Side-chain swaps in a nanobody against YbeY

Our target was YbeY from Verrucomicrobiota, a bacterial endoribonuclease. The site of interest spanned helices, an exposed strand and loops rich in acidic residues.

Here is the target sequence: MSQIQLEINNRYKQLLDPESATVTLFTAIEASGHFPIQSGELSIVFVGDPEIGQIHDDFMDDPSPTDVITFPADPEMDFAGEIIVSVDHAIRKSKELDLPLTRELSLYLVHGWLHLAGYDDLNEADRAEMRKAEQIALDLIDAHGAPVDFKLA

And here is the starting binder, a 125-residue nanobody: EVQLVESGGGLVQAGGSLRLFCAASGFTFTSHIMAWLRQAPGKRREWVAYITTNGRPKYADSVRDRFTISRDNAKNTVSLQMNSLKPEDTAIYFCAALKIYRSLGGSSIRIEMHWGQGTQVTVSS

Structure prediction before any mutation:
């Protein structure tokens, strides 16, 4: 029985119908039981660099874009957290690394989930553990059997 | 243990003023963004104002020019001066402290948040 209610807000017009891919991705992670998070609403927001840069500037006085912003759970509000990802950043990084967009965007979503599950990457040791957890999560998604596919118009 | 204790709420007539205070302890105050949020009956908690570690304030459009957020790093307090109050400002007002964490060498951030228990503001027409 799922304890997470996904709320997906796609604000990136060129990203086609990401809802099914996002649901499949997080269902696979949740069903695995490897990375439990707080129950409740999990908000997922797909944006571009201008908008994620605005969010960054609002909090940090720094308008440079980021790839992922993660807001924590609030159990008193039945809120599991919020994961905001830049599709622009994923497009650039996927081209730089010569990897599919789906791989990069899935990684951003996994990274956000892992922060909510208590992983961090503030030092080399924590970052190494985060990278291992990311690969485990991506492997669980691949083994799930339903495809995860993020497509541009 | 992080503690945020709000005070200064109450009943006030429309057009009146209130000043809210938040006393903070249990963390390094100067490293946190301080914020006020509010929750009206039946609504989600919404941002009202925040003030960065460098003292730069930011406001929701609905309160701009009426509310002023300030922080006192020597006393570990944040305040919200609320002028020209409207019945729509009726809500529980929460103080929050936000710590921003940047990934090692990366471009991602996560936010850690702590909340007070809130103070009621009621604006009668």
């Amino acid at each position: 029985m799922s304890q997470i209610q996904l709320e997906i807000n796609n604000r990136y017009k060129q990203l086609l119908d990401p809802e099914s891919a996002t649901v499949t991705l997080f269902t696979a992670i949740e069903a695995s039981g490897h990375f439990p998070i707080q129950s409740g609403e999990l908000s997922i927001v797909f944006v571009g660099d201008p908008e994620i840069g605005q969010i960054h500037d609002d909090f940090m006085d720094d308008p440079s874009p980021t790839d992922v912003i993660t807001f924590p759970a609030d159990p008193e509000m039945d809120f599991a957290g919020e994961i905001i990802v830049s599709v622009d950043h994923a497009i650039r990084k996927s081209k730089e690394l010569d990897l599919p967009l789906t791989r990069e965007l899935s990684l951003y979503l996994v990274h956000g989930w892992l922060h909510l599950a208590g992983y961090d990457d503030l030092n080399e040791a924590d970052r190494a553990e985060m990278r291992k957890a990311e690969q485990i999560a991506l492997d669980l998604i691949d083994a799930h059997g339903a495809p995860v596919d993020f497509k541009l118009a | 243990e992080v503690q945020l204790v709000e005070s200064g709420g109450g009943l006030v007539q429309a057009g009146g003023s209130l000043r809210l205070f938040c006393a903070a302890s249990g963390f390094t105050f100067t490293s946190h963004i301080m914020a006020w949020l509010r929750q009206a009956p039946g609504k989600r908690r919404e941002w009202v104002a925040y003030i960065t570690t460098n003292g730069r304030p930011k406001y929701a459009d609905s309160v701009r020019d009426r509310f002023t957020i300030s922080r006192d790093n020597a006393k570990n307090t944040v305040s919200l001066q609320m002028n020209s109050l409207k019945p729509e400002d009726t809500a529980i007002y929460f103080c929050a402290a936000l710590k921003i964490y940047r990934s090692l060498g990366g471009s991602s951030i996560r936010i850690e948040m702590h909340w007070g228990q809130g103070t009621q503001v009621t604006v009668s027409s």

Residues are numbered sequentially along each chain, without an antibody scheme. The structures were all modeled, so please take every effect on binding as a prediction too. Each variant was built on the best design so far, which I'll call the working design.

1. We began in CDR1 with I33->Y, where isoleucine rested against target F59. The variant's predicted affinity decreased sharply, and the swap was dropped. Tyrosine still touched F59 and hydrogen-bonded to its backbone, while binder R44 gained a salt bridge to target E41. Those contacts don't explain the loss, though the ring may have been too bulky.

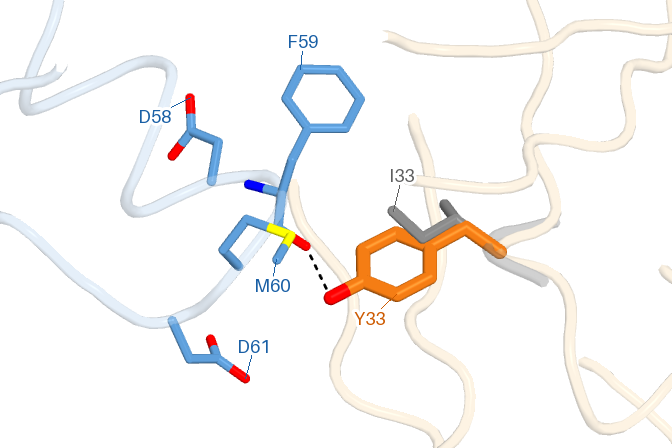
I33->Y beside target F59 and M60, with the old side chain gray, the new one orange and target residues blue. In every panel, a dashed line is a polar contact in that particular model; the text goes by what most predictions agree on, which may be fewer bonds.

2. Next came L104->P with I109->L, both in CDR3. L104 lay along target residues L122 to E124 and R127, its backbone bonding to D121 and R127; I109 touched target I69 and paired backbones with V68 and T70. Following these swaps, the target was predicted to be bound about as well as before, so neither was kept. Proline retained only target L122, whereas L109 kept its predecessor's contacts and added target H56, M60 and T66. Gains and losses may have canceled.

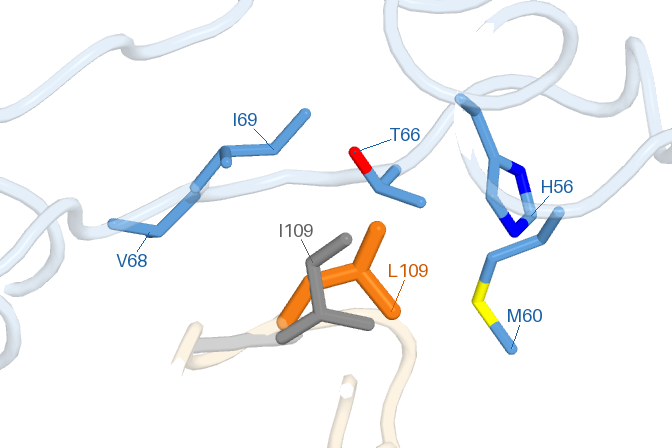
I109->L among target H56, M60, T66 and I69.

3. This variant combined S108->T with I109->Q. Serine touched target V68 and hydrogen-bonded to H111 and, through its backbone, D67; isoleucine lay on the target strand at I69. In the predictions, the pair badly underperformed the working design. No reliable bound arrangement emerged. A branched threonine or a buried polar glutamine could each have been responsible.

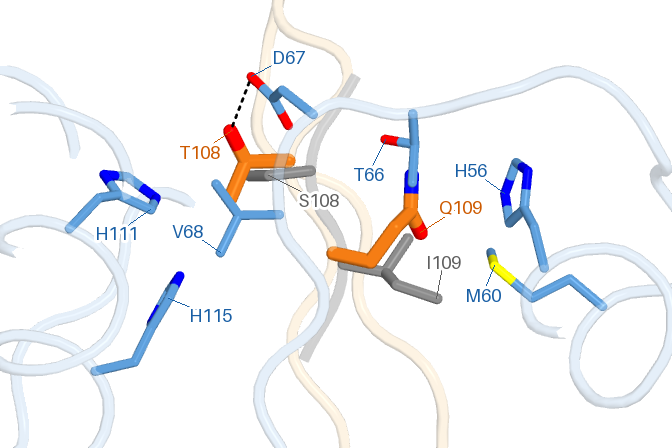
S108->T and I109->Q, with target H56, M60, V68 and H111.

4. Now take I33->V with I109->L, replacing the isoleucines on target F59 and I69, respectively. If you made both swaps, predicted binding went up, and this became the working design. Valine stayed on F59, leucine again reached target H56, M60 and T66, and binder R44 formed a salt bridge with target E41. Fuller packing by leucine plausibly helped, but neither swap was tested alone.

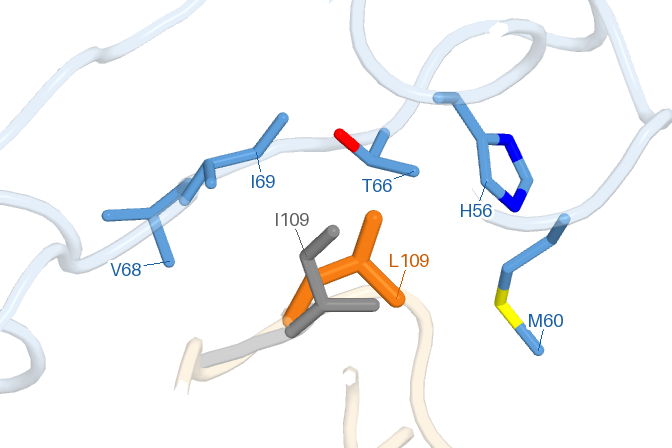
I109->L with target H56, M60, T66, V68 and I69.

5. S108->I replaced the serine that contacted target D67, V68 and H111. It made modeled binding much weaker. Isoleucine pressed against D67 and H111 but formed neither of serine's hydrogen bonds, and new contacts from the binder's CDR2 did not compensate. The likely trouble was a large, branched side chain in a tight space.

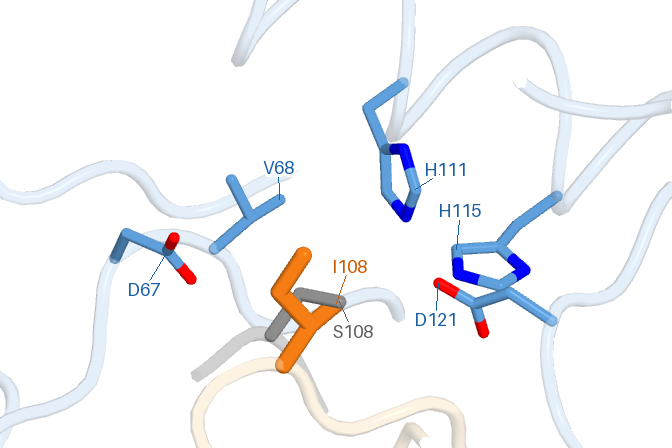
S108->I beside target D67, V68 and H111.

6. R110->T changed a CDR3 arginine that lay against target H115 and formed a salt bridge with D120. Against the target, this variant was predicted to perform far worse than the working design. Its position on YbeY could not be modeled with confidence. Presumably a short, neutral threonine supplied neither the reach nor the charge that suited D120.

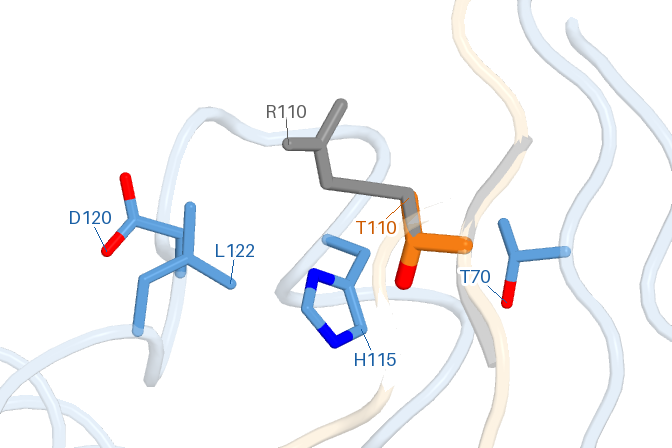
R110->T with target H115 and D120.

7. With S103->Y, we came to a CDR3 serine that only grazed target D121. The variant's computed affinity fell steeply. There was no trustworthy complex to inspect, so the cause stayed uncertain, but a residue that touches little may still have no room to grow.

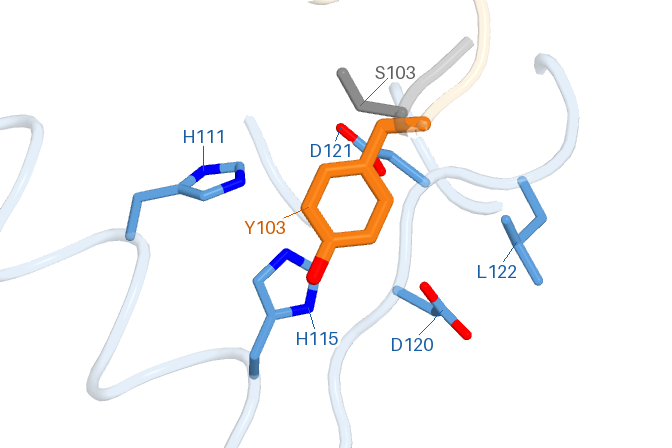
S103->Y near target D120, D121 and L122.

8. In CDR2, Y50->F removed the hydroxyl from a tyrosine that touched and hydrogen-bonded to target D58. After this swap, the target was predicted to be bound better, and F50 joined the working design. The ring now rested on target F59, while binder K58 met target D58. Aromatic packing was apparently worth more here than a hydrogen bond that water could also supply.

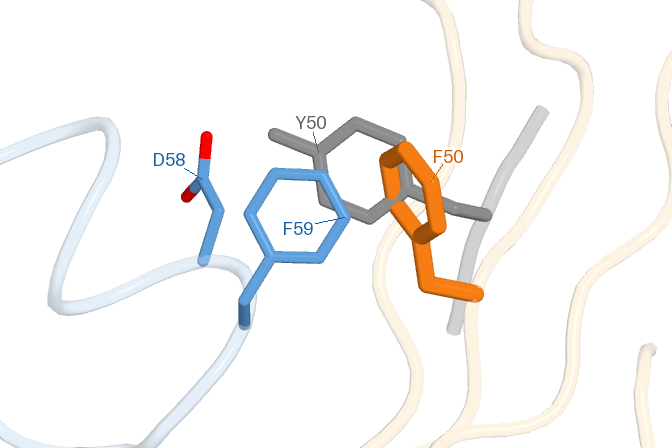
Y50->F beside target D58 and F59.

9. R102->Y replaced a CDR3 arginine that hydrogen-bonded to target H56 and paired its charge with D62. This variant roughly matched the working design in predicted binding, and arginine stayed. Tyrosine kept a bond to H56 and leaned on target H56 and M60, but the salt bridge vanished, and binder L109 lost touch with target M60 and T66. It looked like an even trade.

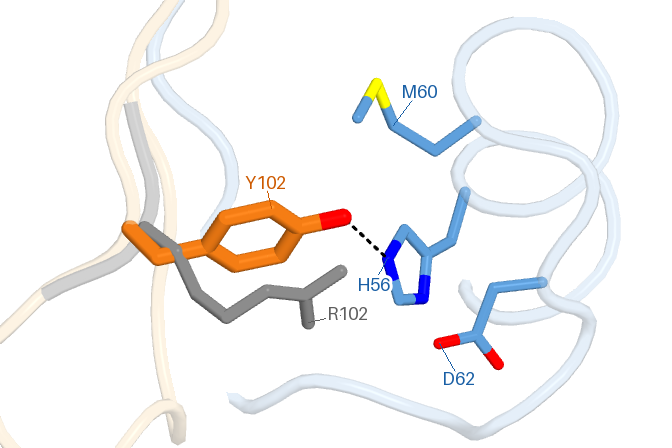
R102->Y with target H56, M60 and D62.

10. Then came R102->Q with S108->Y. The arginine engaged target H56 and D62, and the serine target V68 and H111. If you made these swaps together, expected binding went down a long way. Glutamine scarcely reached target H56 and L122, while tyrosine lay against target D67, V68 and H111 without serine's hydrogen bond. Lost polar contacts, crowding by the ring, or both could account for it.

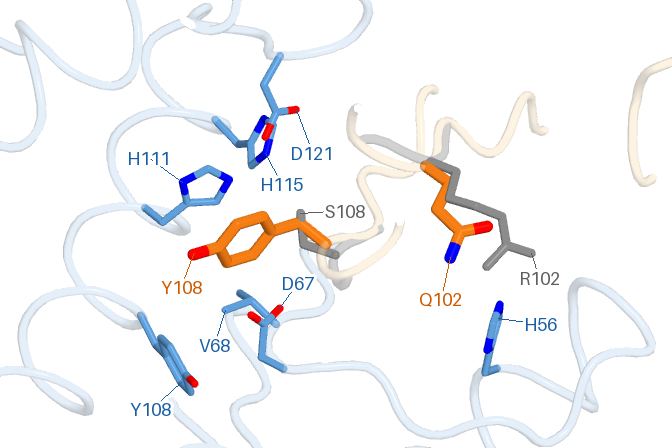
R102->Q and S108->Y among target H56, D67, V68 and H111.

11. S108->G removed the side chain from that same serine beside target V68 and H111. It made predicted binding essentially no different, so serine remained. Glycine lost both contacts but bonded through its backbone to target D67, and nearby binder residues picked up target M60, D121 and L122. Small size therefore seemed to matter more here than the hydroxyl.

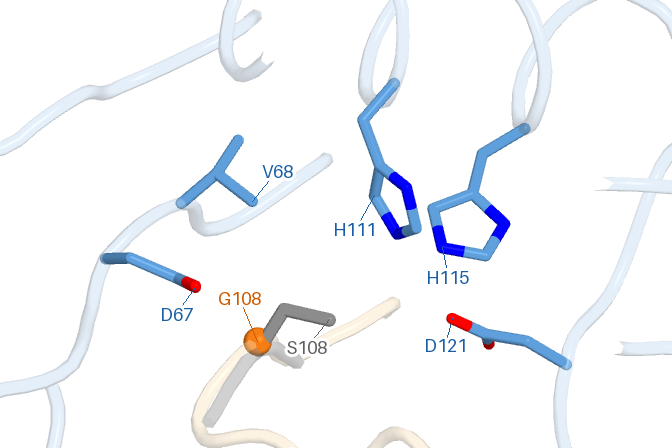
S108->G near target D67, H111 and D121.

12. Next door, S107->R changed a serine that held target D67 through both backbone and side-chain hydrogen bonds. In the models, the variant performed on par with the working design and was not adopted. Arginine preserved the backbone pairing, formed salt bridges with target D67 and E134, and bonded to target H111. The cost of ordering and desolvating a long, charged side chain may have offset these additions.

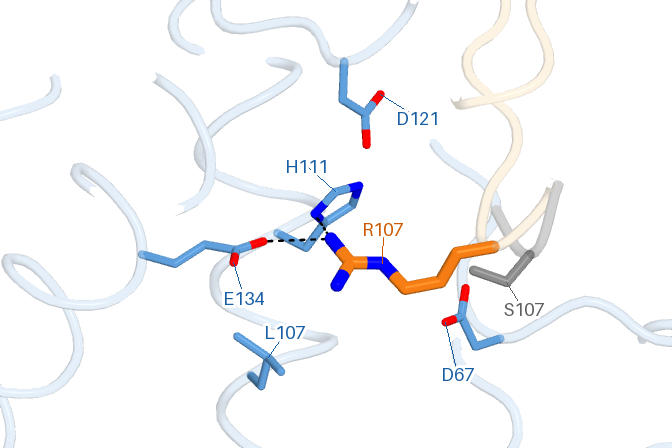
S107->R with target D67, H111 and E134.

13. V33->Y and F50->V exchanged small and aromatic side chains at two positions touching target F59. The variant's predicted affinity decreased greatly. Y33 contacted target F59 and M60, bonding to the latter's backbone, while V50 merely brushed target D58. Binder T52 also lost its bond to target D61, and binder I111 left target P72. A ring at 33 apparently could not substitute for one at 50, though the two effects were not separated.

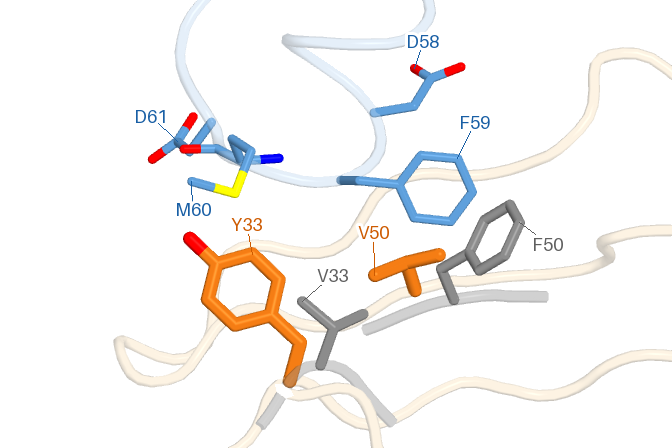
V33->Y and F50->V around target D58, F59 and M60.

14. L109->T replaced the leucine nestled among target H56, M60, T66 and I69. Following the swap, the target was expected to be bound far more weakly than by the working design. Threonine kept the backbone pairing with target V68 and T70 and hydrogen-bonded to H56, which lost its bond to binder R102. Its packing against M60, T66 and I69 was gone, suggesting that this pocket needed a larger hydrophobic group.

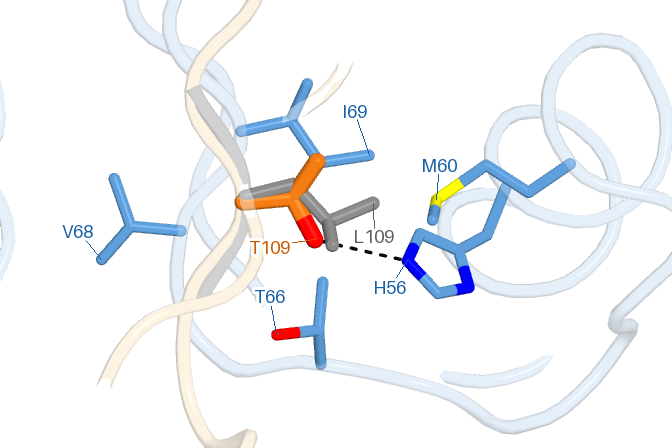
L109->T among target H56, M60, T66 and I69.

15. Back in CDR2, T52->N changed a threonine that touched target F59 and D61 and hydrogen-bonded to the latter. This variant outperformed the working design in predicted binding, and the swap was kept. Asparagine retained the F59 contact and the D61 bond, and added a hydrogen bond to the backbone of target D58. Its longer amide side chain probably let it bridge both partners.

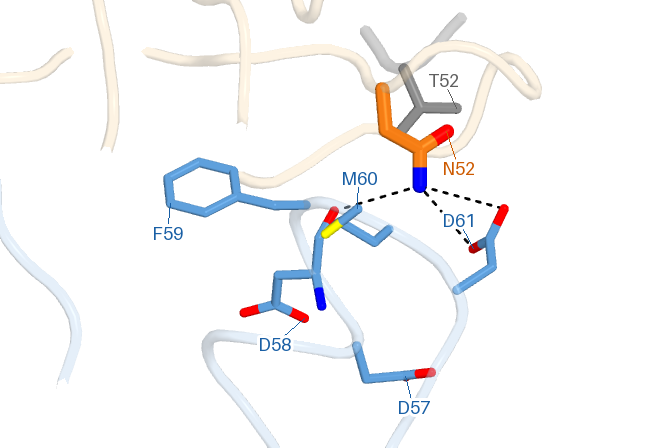
T52->N beside target D58, F59 and D61.

The best design overall carried I33->V, Y50->F, T52->N and I109->L, and it was predicted to bind far better than the start.

Here is its sequence: EVQLVESGGGLVQAGGSLRLFCAASGFTFTSHVMAWLRQAPGKRREWVAFINTNGRPKYADSVRDRFTISRDNAKNTVSLQMNSLKPEDTAIYFCAALKIYRSLGGSSLRIEMHWGQGTQVTVSS

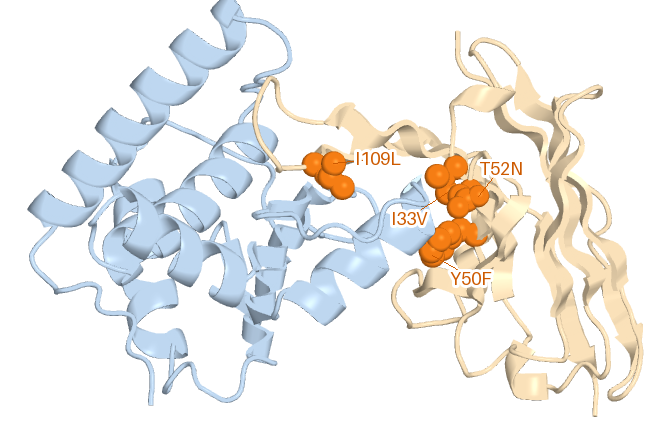
The whole final complex, with the target pale blue, the binder pale orange and side chains that differ from the start as orange spheres.

So what did this target want? The predictions favored a CDR3 whose backbone, at binder positions 107, 109 and 111, paired with target D67, V68 and T70. Along that stretch, they favored serine or glycine at 108, a hydrophobic residue such as leucine at 109, and arginine at 110 to reach target D120. Around target F59, they favored a compact aliphatic residue at binder position 33, phenylalanine at 50 and asparagine at 52. Binder R44, R45, R56 and K58 met acidic target residues in the final model, although none was varied.

The predictions tolerated tyrosine at binder position 102 and arginine at 107, without rewarding either. They argued against tyrosine at 33 or 103, bulk at 108, and threonine at 109 or 110. On this surface, they generally favored a side chain that fitted its space over one that simply added contacts.